# Mutating a minibinder against a bacterial thiol peroxidase

This site on a bacterial thiol peroxidase posed a problem of mixed chemistry. Its exposed hydrophobic side chains lay mostly on loops, among lysines, arginines and acidic residues, so a binder had to cover greasy surface while accommodating the charges beside it.

Target sequence: MLLERKNVVTFKEKPVTLLGPQLRVGDPAPDFTVVDNALAPITLASYQGKVKVISAVPSLDTPVCEMETRRFNQEAATLPDNVVVLTVSLDLPFAQKRWCGASGIDRVITLSDYQERSFGQAYGVLVKELKLLCRTIFIIDDKNLIRYIQFVPEITHEPDYAAVIGAVKNLV

Starting binder: NYEDMTDEEREERRKEALAELDELEEAFENGTMEEFELIAKVVDLYREMYLVGKNSEEELERMRKLYRKVLKDI

This is the structural model for those sequences.
């Protein structure tokens, strides 16, 4: 049974319940298994040696997640080659692939946590009531330590992009 | 387990999914279902329709339109 955490984020000002642990800056990044658009398994080892910006979003088929992912795709073009930008959601891989093709996304990598919710459970970002991930950003350095965490307090809001990009640039 | 379903089982699930889609569309339009409950059901149905795999493109687009309307704020 996953740890339940309340009073971390809201949906339309209503409290919701996150499932999983509270991670802290300095922790070793938990491993996970997600899939890419071709159903190939992806873990932390897939990006060994890279700085990983992981954006957890509720669903790519929704307006705020679309805006967030397009913004990170634009920002990714300004980052060095040793930085990868990953967007993780519970969307099915075919839906992510369709969305990427229709949106012209070429820098952000979309990854699906739909099979086992491995990422959502390990990173404590599953929203019990919505059956979706909440909106968060984790930055994991090349030694797989967590260096930055942003929980967006109200799920309907966009993240603070400048804070994220600033944190990435301080690492590279 | 969706991978173990026969074609006949999948077709029955397709029909049930469409009936549920009708109910959820009505609940959304009339405001008769609690919001978290509606979201959870819409999220589950969207995934089920794609995993079962028997719904037409038009039926999947109906589902996607409802999904986007219900989840318009995220």
């Amino acid at each position: 049974m996953l740890l339940e955490r309340k009073n971390v984020v809201t949906f339309k000002e209503k409290p919701v319940t996150l499932l999983g642990p509270q991670l802290r800056v300095g922790d070793p990044a938990p491993d996970f298994t997600v899939v890419d658009n071709a159903l190939a398994p992806i873990t932390l080892a897939s990006y060994q040696g890279k700085v990983k910006v992981i954006s957890a979003v509720p669903s790519l088929d929704t307006p705020v997640c679309e805006m967030e992912t397009r913004r990170f795709n634009q920002e990714a073009a300004t980052l060095p080659d040793n930085v990868v930008v990953l967007t993780v959601s519970l969307d099915l891989p075919f839906a992510q692939k369709r969305w990427c093709g229709a949106s012209g996304i070429d820098r952000v990598i979309t990854l699906s946590d739909y099979q086992e919710r491995s990422f959502g459970q390990a990173y404590g970002v599953l929203v019990k009531e919505l059956k979706l991930l909440c909106r968060t950003i984790f930055i994991i350095d090349d030694k797989n330590l967590i260096r930055y965490i942003q929980f967006v307090p109200e799920i309907t809001h966009e993240p603070d992009y400048a804070a994220v990009i600033g944190a990435v640039k301080n690492l590279v | 387990n969706y991978e173990d379903m026969t074609d006949e089982e999948r077709e029955e699930r397709r029909k049930e999914a469409l009936a549920e889609l009708d109910e959820l569309e009505e609940a959304f339009e009339n405001g008769t279902m609690e919001e978290f409950e509606l979201i959870a059901k819409v999220v589950d149905l969207y995934r089920e329709m794609y995993l079962v795999g028997k719904n037409s493109e038009e039926e999947l687009e109906r589902m996607r339109k409802l999904y986007r309307k219900v989840l318009k704020d995220i």

The 74-residue binder met the site with its second and third helices and its C-terminal tail. Each round mutated the parent, the best design up to that point. All structures and binding effects described here were computed predictions, not measurements.

## 1. V43A/R47W/D73E

The binder was changed by V43A/R47W/D73E, and a large impairment of binding was predicted. On helix 2, A43 gave up most of valine's packing against target L132. W47 reached target L92 and Y114 but lost arginine's hydrogen bond to the K131 backbone. In the tail, E73 preserved the salt bridge to target K12, so the damage probably lay in the helix.

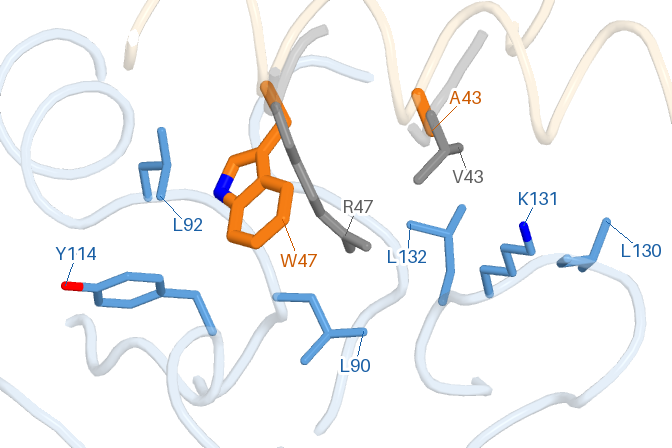
R47W and V43A near target L92, Y114, K131 and L132, with old side chains gray, new ones orange and target residues blue. Here and below, any dashes link polar atoms that lie close in one sampled model; the text follows the consensus of the predictions, so the two can differ.

## 2. F36I/A40G/R47E

For F36I/A40G/R47E, predicted binding stayed about level with the parent's. On helix 2, I36 kept phenylalanine's contacts with target F11, K14, E129 and L130, dropping only V16, while G40 merely grazed K131. E47 traded its backbone hydrogen bond for a salt bridge to target R117, which may have offset the losses. The parent was retained.

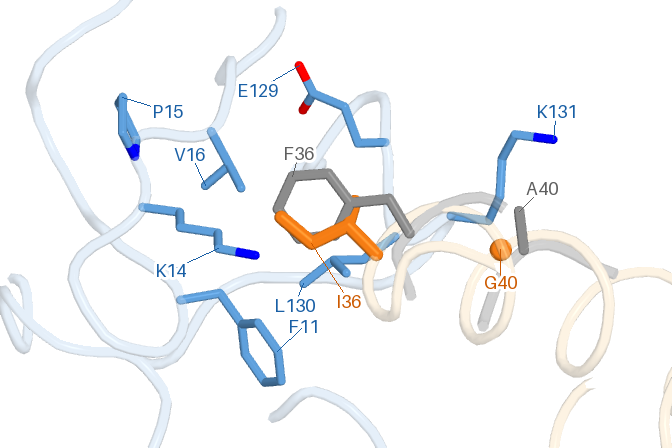
F36I and A40G beside target F11, K14, V16 and E129 to K131.

## 3. Y46E/Y50I/L51W

With Y46E/Y50I/L51W installed, the design was expected to be a far inferior binder. The two helix 2 tyrosines had hydrogen-bonded to target R98, and Y46 also to D61. Neither replacement did so, and the shorter E46 barely reached the target. W51 extended its packing from target L92 to F94 and Y114, apparently without compensating.

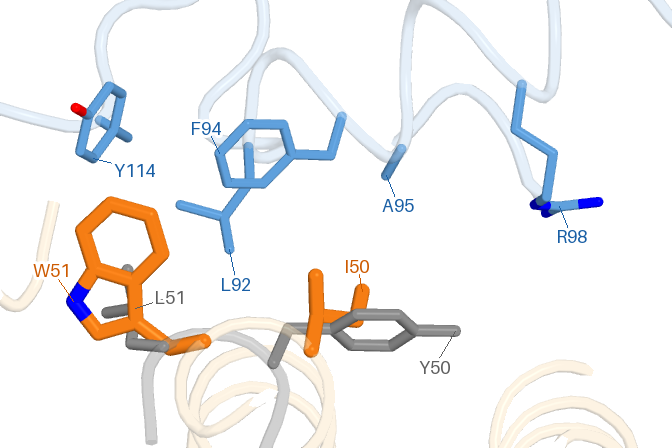
Y50I and L51W near target L92, F94, R98 and Y114.

## 4. I39L/D44A/R47G

After I39L/D44A/R47G, the predicted result was severely impaired binding. L39 still lay against target F11 and L130, but A44 lost aspartate's salt bridge to K131, and G47 lost the hydrogen bond to that lysine's backbone. Removing both links together may have loosened helix 2, which glycine would also tend to destabilize.

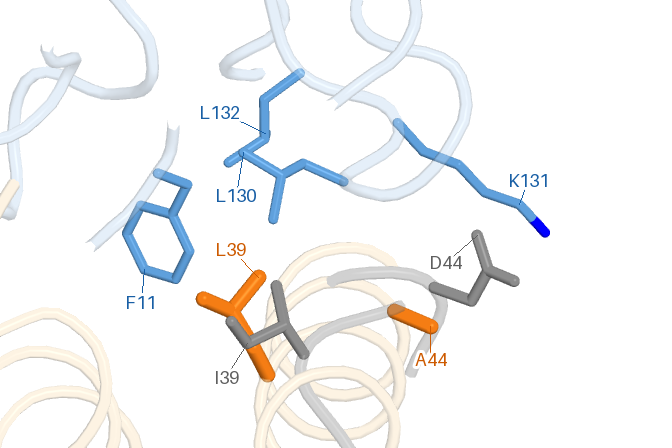
I39L and D44A near target F11, L130, K131 and L132.

## 5. V43R/R47K/I74Q

For V43R/R47K/I74Q, modelled binding deteriorated sharply. The terminal I74 had nestled among target F11, P58, T62, I155 and T156, its backbone hydrogen-bonding to T62, V64, C65 and R135. Q74 made no lasting contact, suggesting that a hydrophobic side chain helped seat the tail. R43 found hydrogen bonds to the target backbone but put a positive charge beside K131, and K47 only packed against L92.

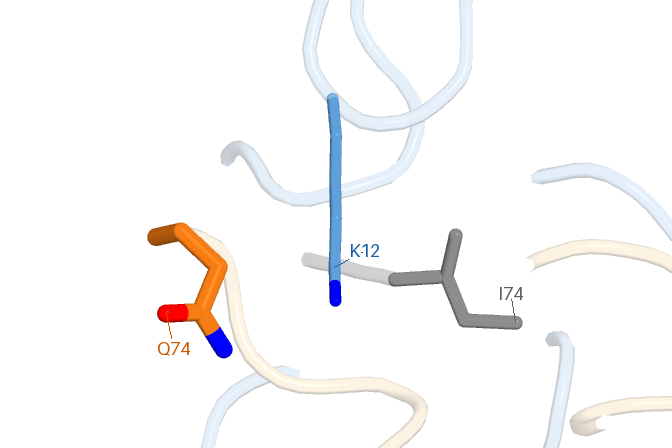
I74Q and target K12, with the old binder laid onto the new pose.

## 6. E35S/F36Q/R47Q/Y67L

Carrying E35S/F36Q/R47Q/Y67L, the design was predicted to bind much more weakly. S35 lost glutamate's salt bridges to target K12 and K14, and Q36 no longer covered F11, K14 or V16. On helix 3, L67 could not replace tyrosine's hydrogen bond to target S59. Q47 gained one to target R117, probably too little against such widespread losses.

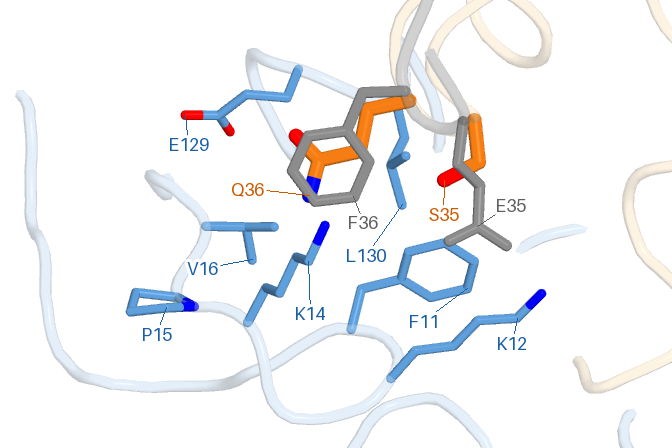
F36Q and E35S near target F11, K12, K14, V16 and L130.

## 7. V43M/Y50V/D73Y

The mutations V43M/Y50V/D73Y brought a large predicted impairment. Y73 still touched target K12 but had no charge to pair with it. V50 kept its packing on target L92 and F94 without the hydrogen bond to R98. M43 still met target L132, yet the binder's R47 lost its hold on L90 and K131, perhaps disturbed by the longer side chain one turn away.

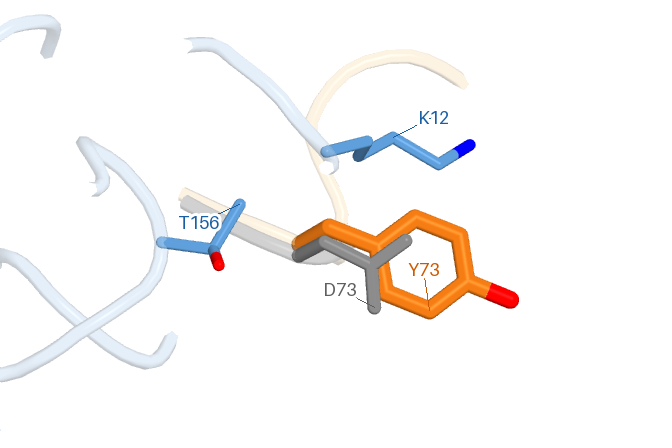
D73Y beside target K12 and T156.

## 8. E35Y/I39F/Y46H/I74H

For E35Y/I39F/Y46H/I74H, predicted binding fell far below the parent's. The complex could not be modelled with confidence, so the new contacts were unknown. The mutations removed the acid facing target K12 and K14, added bulk beside F11, shortened the side chain that had reached D61, and made the terminal residue more polar. Any of these could have contributed.

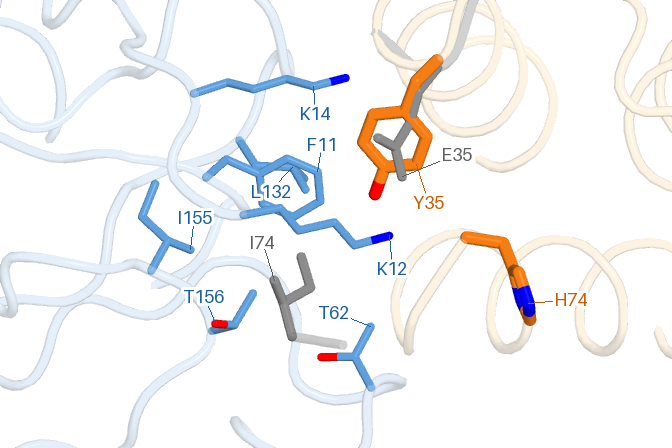
I74H and E35Y near target F11, K12, K14 and T62, with the variant laid onto the earlier design's pose.

## 9. A40S/Y46F/D73E

With A40S/Y46F/D73E in place, the design was expected to be an inferior binder. S40 added a hydrogen bond to target K131, and E73 kept the K12 salt bridge while leaving T156. F46 lacked the hydroxyl that had bonded to target D61 and R98, the likeliest cost, since a bare ring offers little to charged partners.

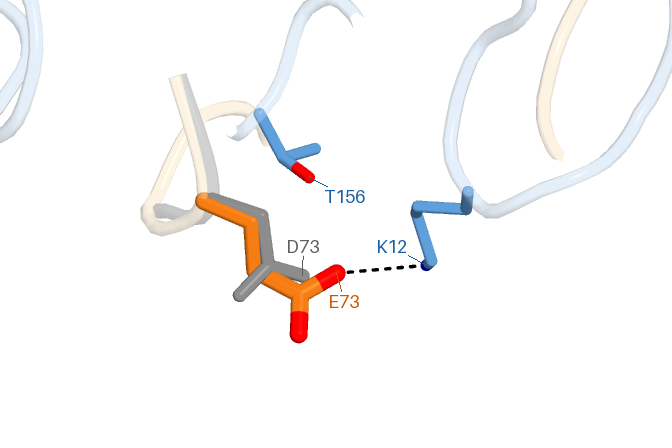
D73E beside target K12 and T156.

## 10. F36L/V43M/Y50R

The binder was changed by F36L/V43M/Y50R, and the computed effect was a heavy loss of binding. L36 touched only target F11 and E129, while M43 remained on L132. R50 brought a positive charge close to target R98, and the binder's Y46 lost both hydrogen bonds. Repulsion may have unsettled that polar cluster.

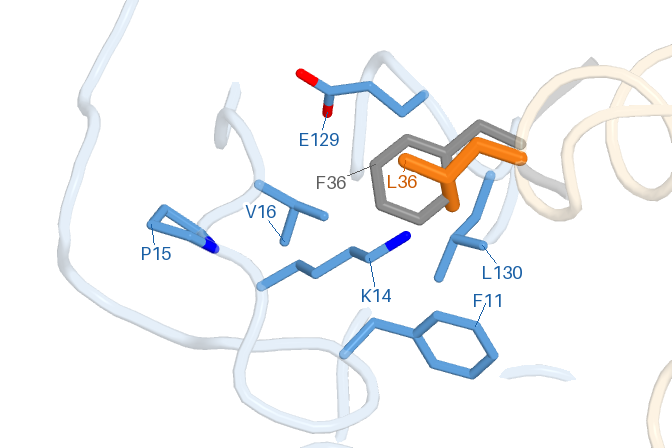
F36L near target F11, K14, V16, E129 and L130.

## 11. D44E/Y50Q/I74F

For D44E/Y50Q/I74F, predicted binding improved over the parent. F74 kept the terminal backbone hydrogen bonds and, though it left target T156, reached L130 and L132. Fuller filling of this hydrophobic pocket was a plausible source of the gain, but no variant isolated it. E44 touched target K131 without a salt bridge and Q50 touched only L92, so the old polar bonds at both positions seemed dispensable here. This design became the parent.

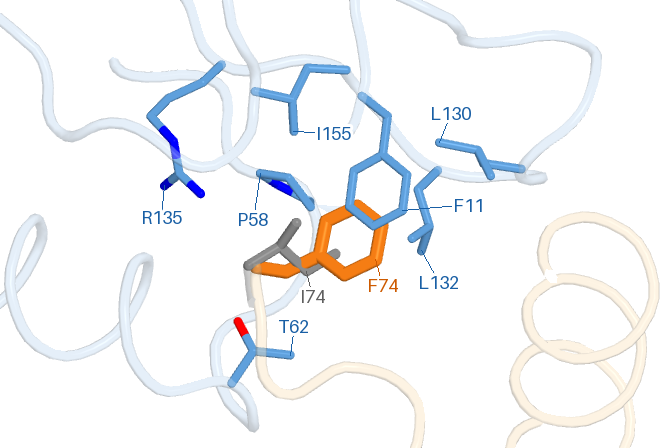
I74F among target F11, P58, T62, L130, L132 and I155.

## 12. E35A/L51A/R64E

With E35A/L51A/R64E installed, the design was predicted to be a much poorer binder. On helix 3, E64 turned a like-charge approach to target R98 into a salt bridge. However, A35 lost the salt bridges to target K12 and K14, and A51 barely reached L92. Trimming both ends of the helix 2 contact face apparently outweighed the new charge pair.

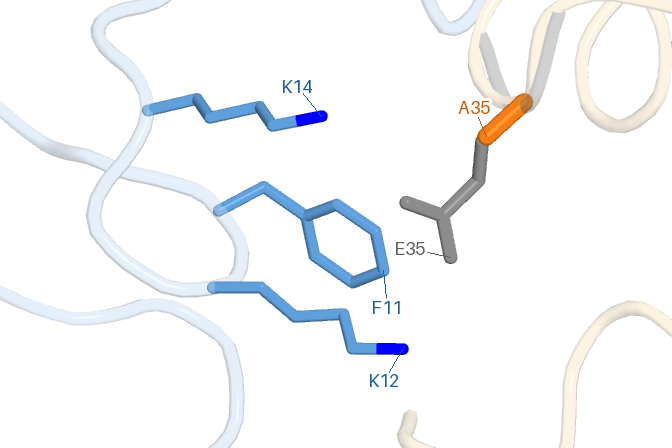
E35A near target F11, K12 and K14.

## 13. A40I/Q50R/F74T

What followed from A40I/Q50R/F74T was a steep predicted loss of binding. T74 kept the backbone hydrogen bonds but withdrew from target L130, L132 and I155, leaving the pocket underfilled. R50 again sat near the like-charged target R98, while I40 packed against E129. Either the smaller terminal residue or the repulsion could have been responsible.

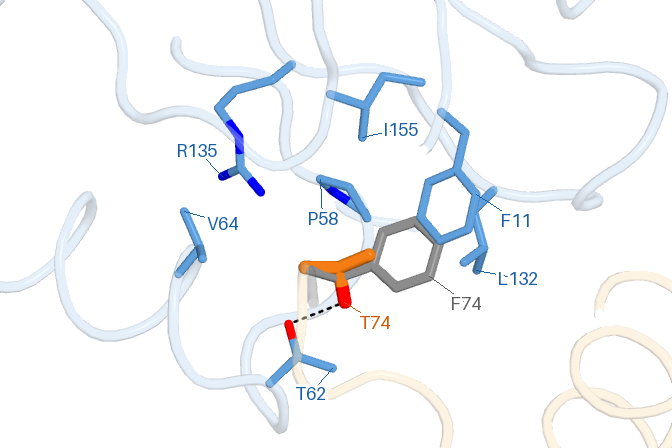
F74T among target F11, P58, T62, L132 and I155.

## 14. D7E/F36M/R47H/F74I

For D7E/F36M/R47H/F74I, modelled binding was essentially unchanged. I74 packed only against target F11 and P58. Possibly in compensation, H47 lay on target L90 and L92 without arginine's like-charge approach to R117, and the binder's E44 formed a salt bridge to K131. M36 preserved most of phenylalanine's contacts, and E7 on helix 1 made none. The parent was kept.

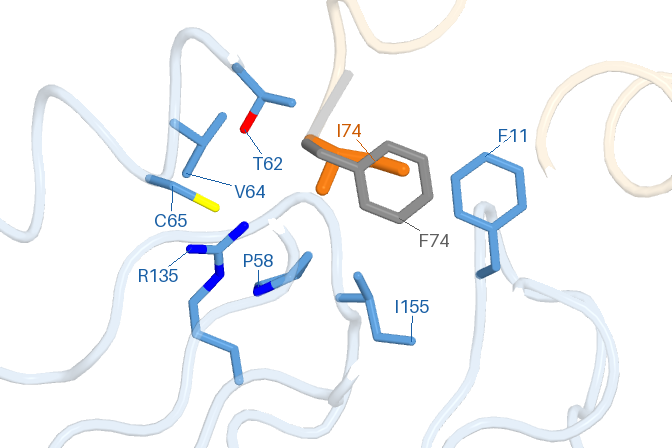
F74I among target F11, P58, T62 and I155.

## 15. N1S/F36I/A40G/R64H

With N1S/F36I/A40G/R64H installed, the design was expected to be a superior binder. H64 hydrogen-bonded to target D61, whereas arginine had crowded the like-charged R98. I36 and G40 sat much as in round 2, again accompanied by a salt bridge from binder E34 to target K14, and S1 made no contact. Charge relief may have helped, but the credit could not be divided. All four mutations were carried forward.

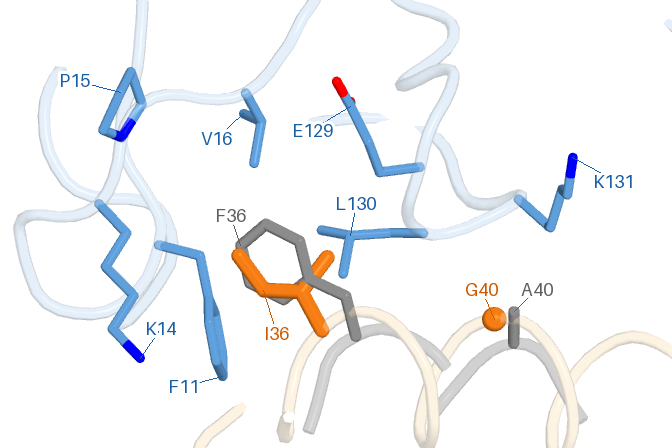
F36I and A40G beside target F11, K14 and E129 to K131.

## 16. R47H/L51A/H64R/F74I

The binder was changed by R47H/L51A/H64R/F74I, and impaired binding was predicted. A51 gave up most of leucine's packing on target L92 and Y114, and I74 fell short of L130 and L132. H47 lost the hydrogen bond to the target's K131 backbone, and R64 returned beside R98. Since H47 and I74 had been tolerated in round 14, suspicion fell more on positions 51 and 64.

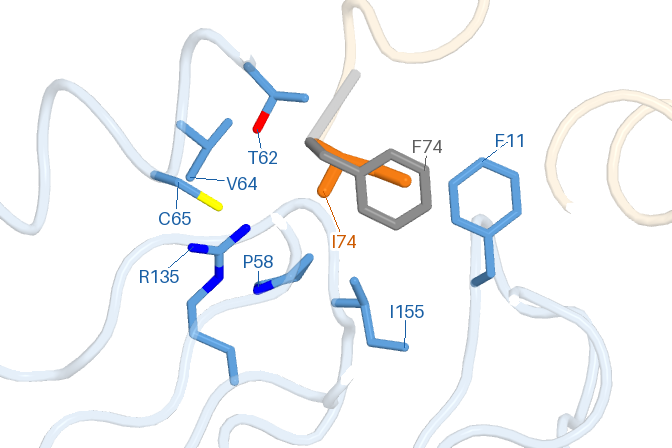
F74I among target F11, P58, T62 and I155.

## 17. I36Q/R47E/E48D/H64R

For I36Q/R47E/E48D/H64R, predicted binding remained about equal to the parent's. Q36 left target F11 and K14 but hydrogen-bonded to the P15 backbone. E47 paired with target R117, and R64, though near R98, paired with D61. D48 made no contact. The new polar bonds may have balanced the lost packing, and the parent stayed.

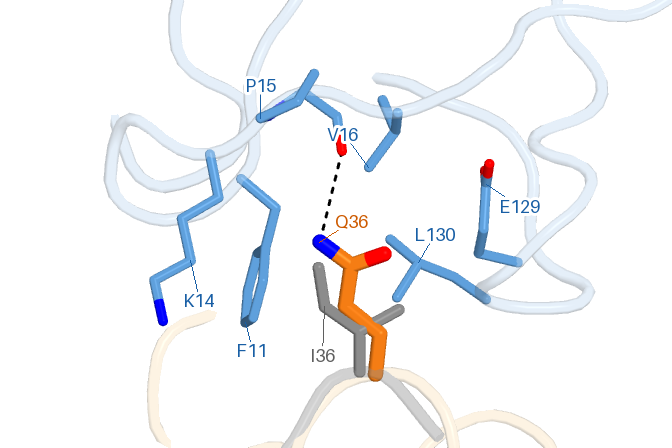
I36Q near target F11, K14, P15, E129 and L130.

## What the target wanted from a binder

The best design came from round 15 and differed from the start by N1S/F36I/A40G/D44E/Y50Q/R64H/I74F. It was predicted to bind better than the starting design, with a confidently modelled interface.

Final binder: SYEDMTDEEREERRKEALAELDELEEAFENGTMEEIELIGKVVELYREMQLVGKNSEEELERMHKLYRKVLKDF

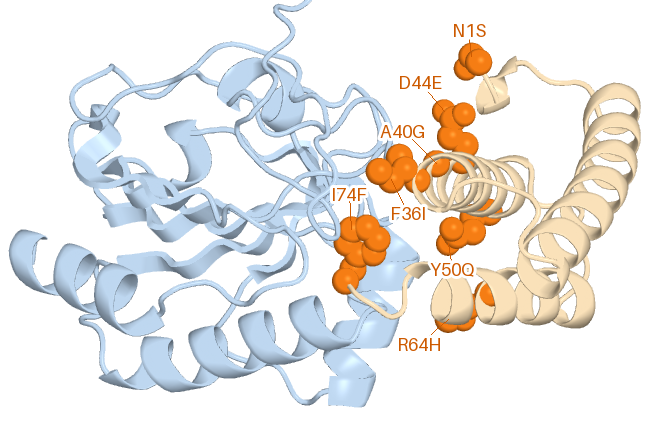
The final complex, with the target pale blue, the binder pale orange and side chains that differ from the start as orange spheres.

Because mutations always came in groups, the preferences at single positions were inferences. The predictions favored a hydrophobic terminal residue at binder position 74, with phenylalanine filling the pocket among target F11, P58, L130 and L132 most fully, and its backbone bonded to T62, V64, C65 and R135. Along helix 2 they favored the aliphatic I39, V43 and L51 against target F11, L130, L132 and L92. Every variant that altered one of those three fared worse.

Around that core, the predictions favored acids at binder positions 35 and 73 facing target K12, and retention of the binder's Y46 and Y67 near target D61 and S59. Neutral polar residues suited positions 50 and 64, near target R98. Positions 36 and 47 were more permissive: the former tolerated phenylalanine, isoleucine, methionine and, in one setting, glutamine, and the latter arginine, histidine or glutamate. The changes to avoid were a polar side chain at 74, arginine at 50, loss of the acid at 35 or the hydroxyl at 46, and shrinking the hydrophobic contacts at 43 or 51.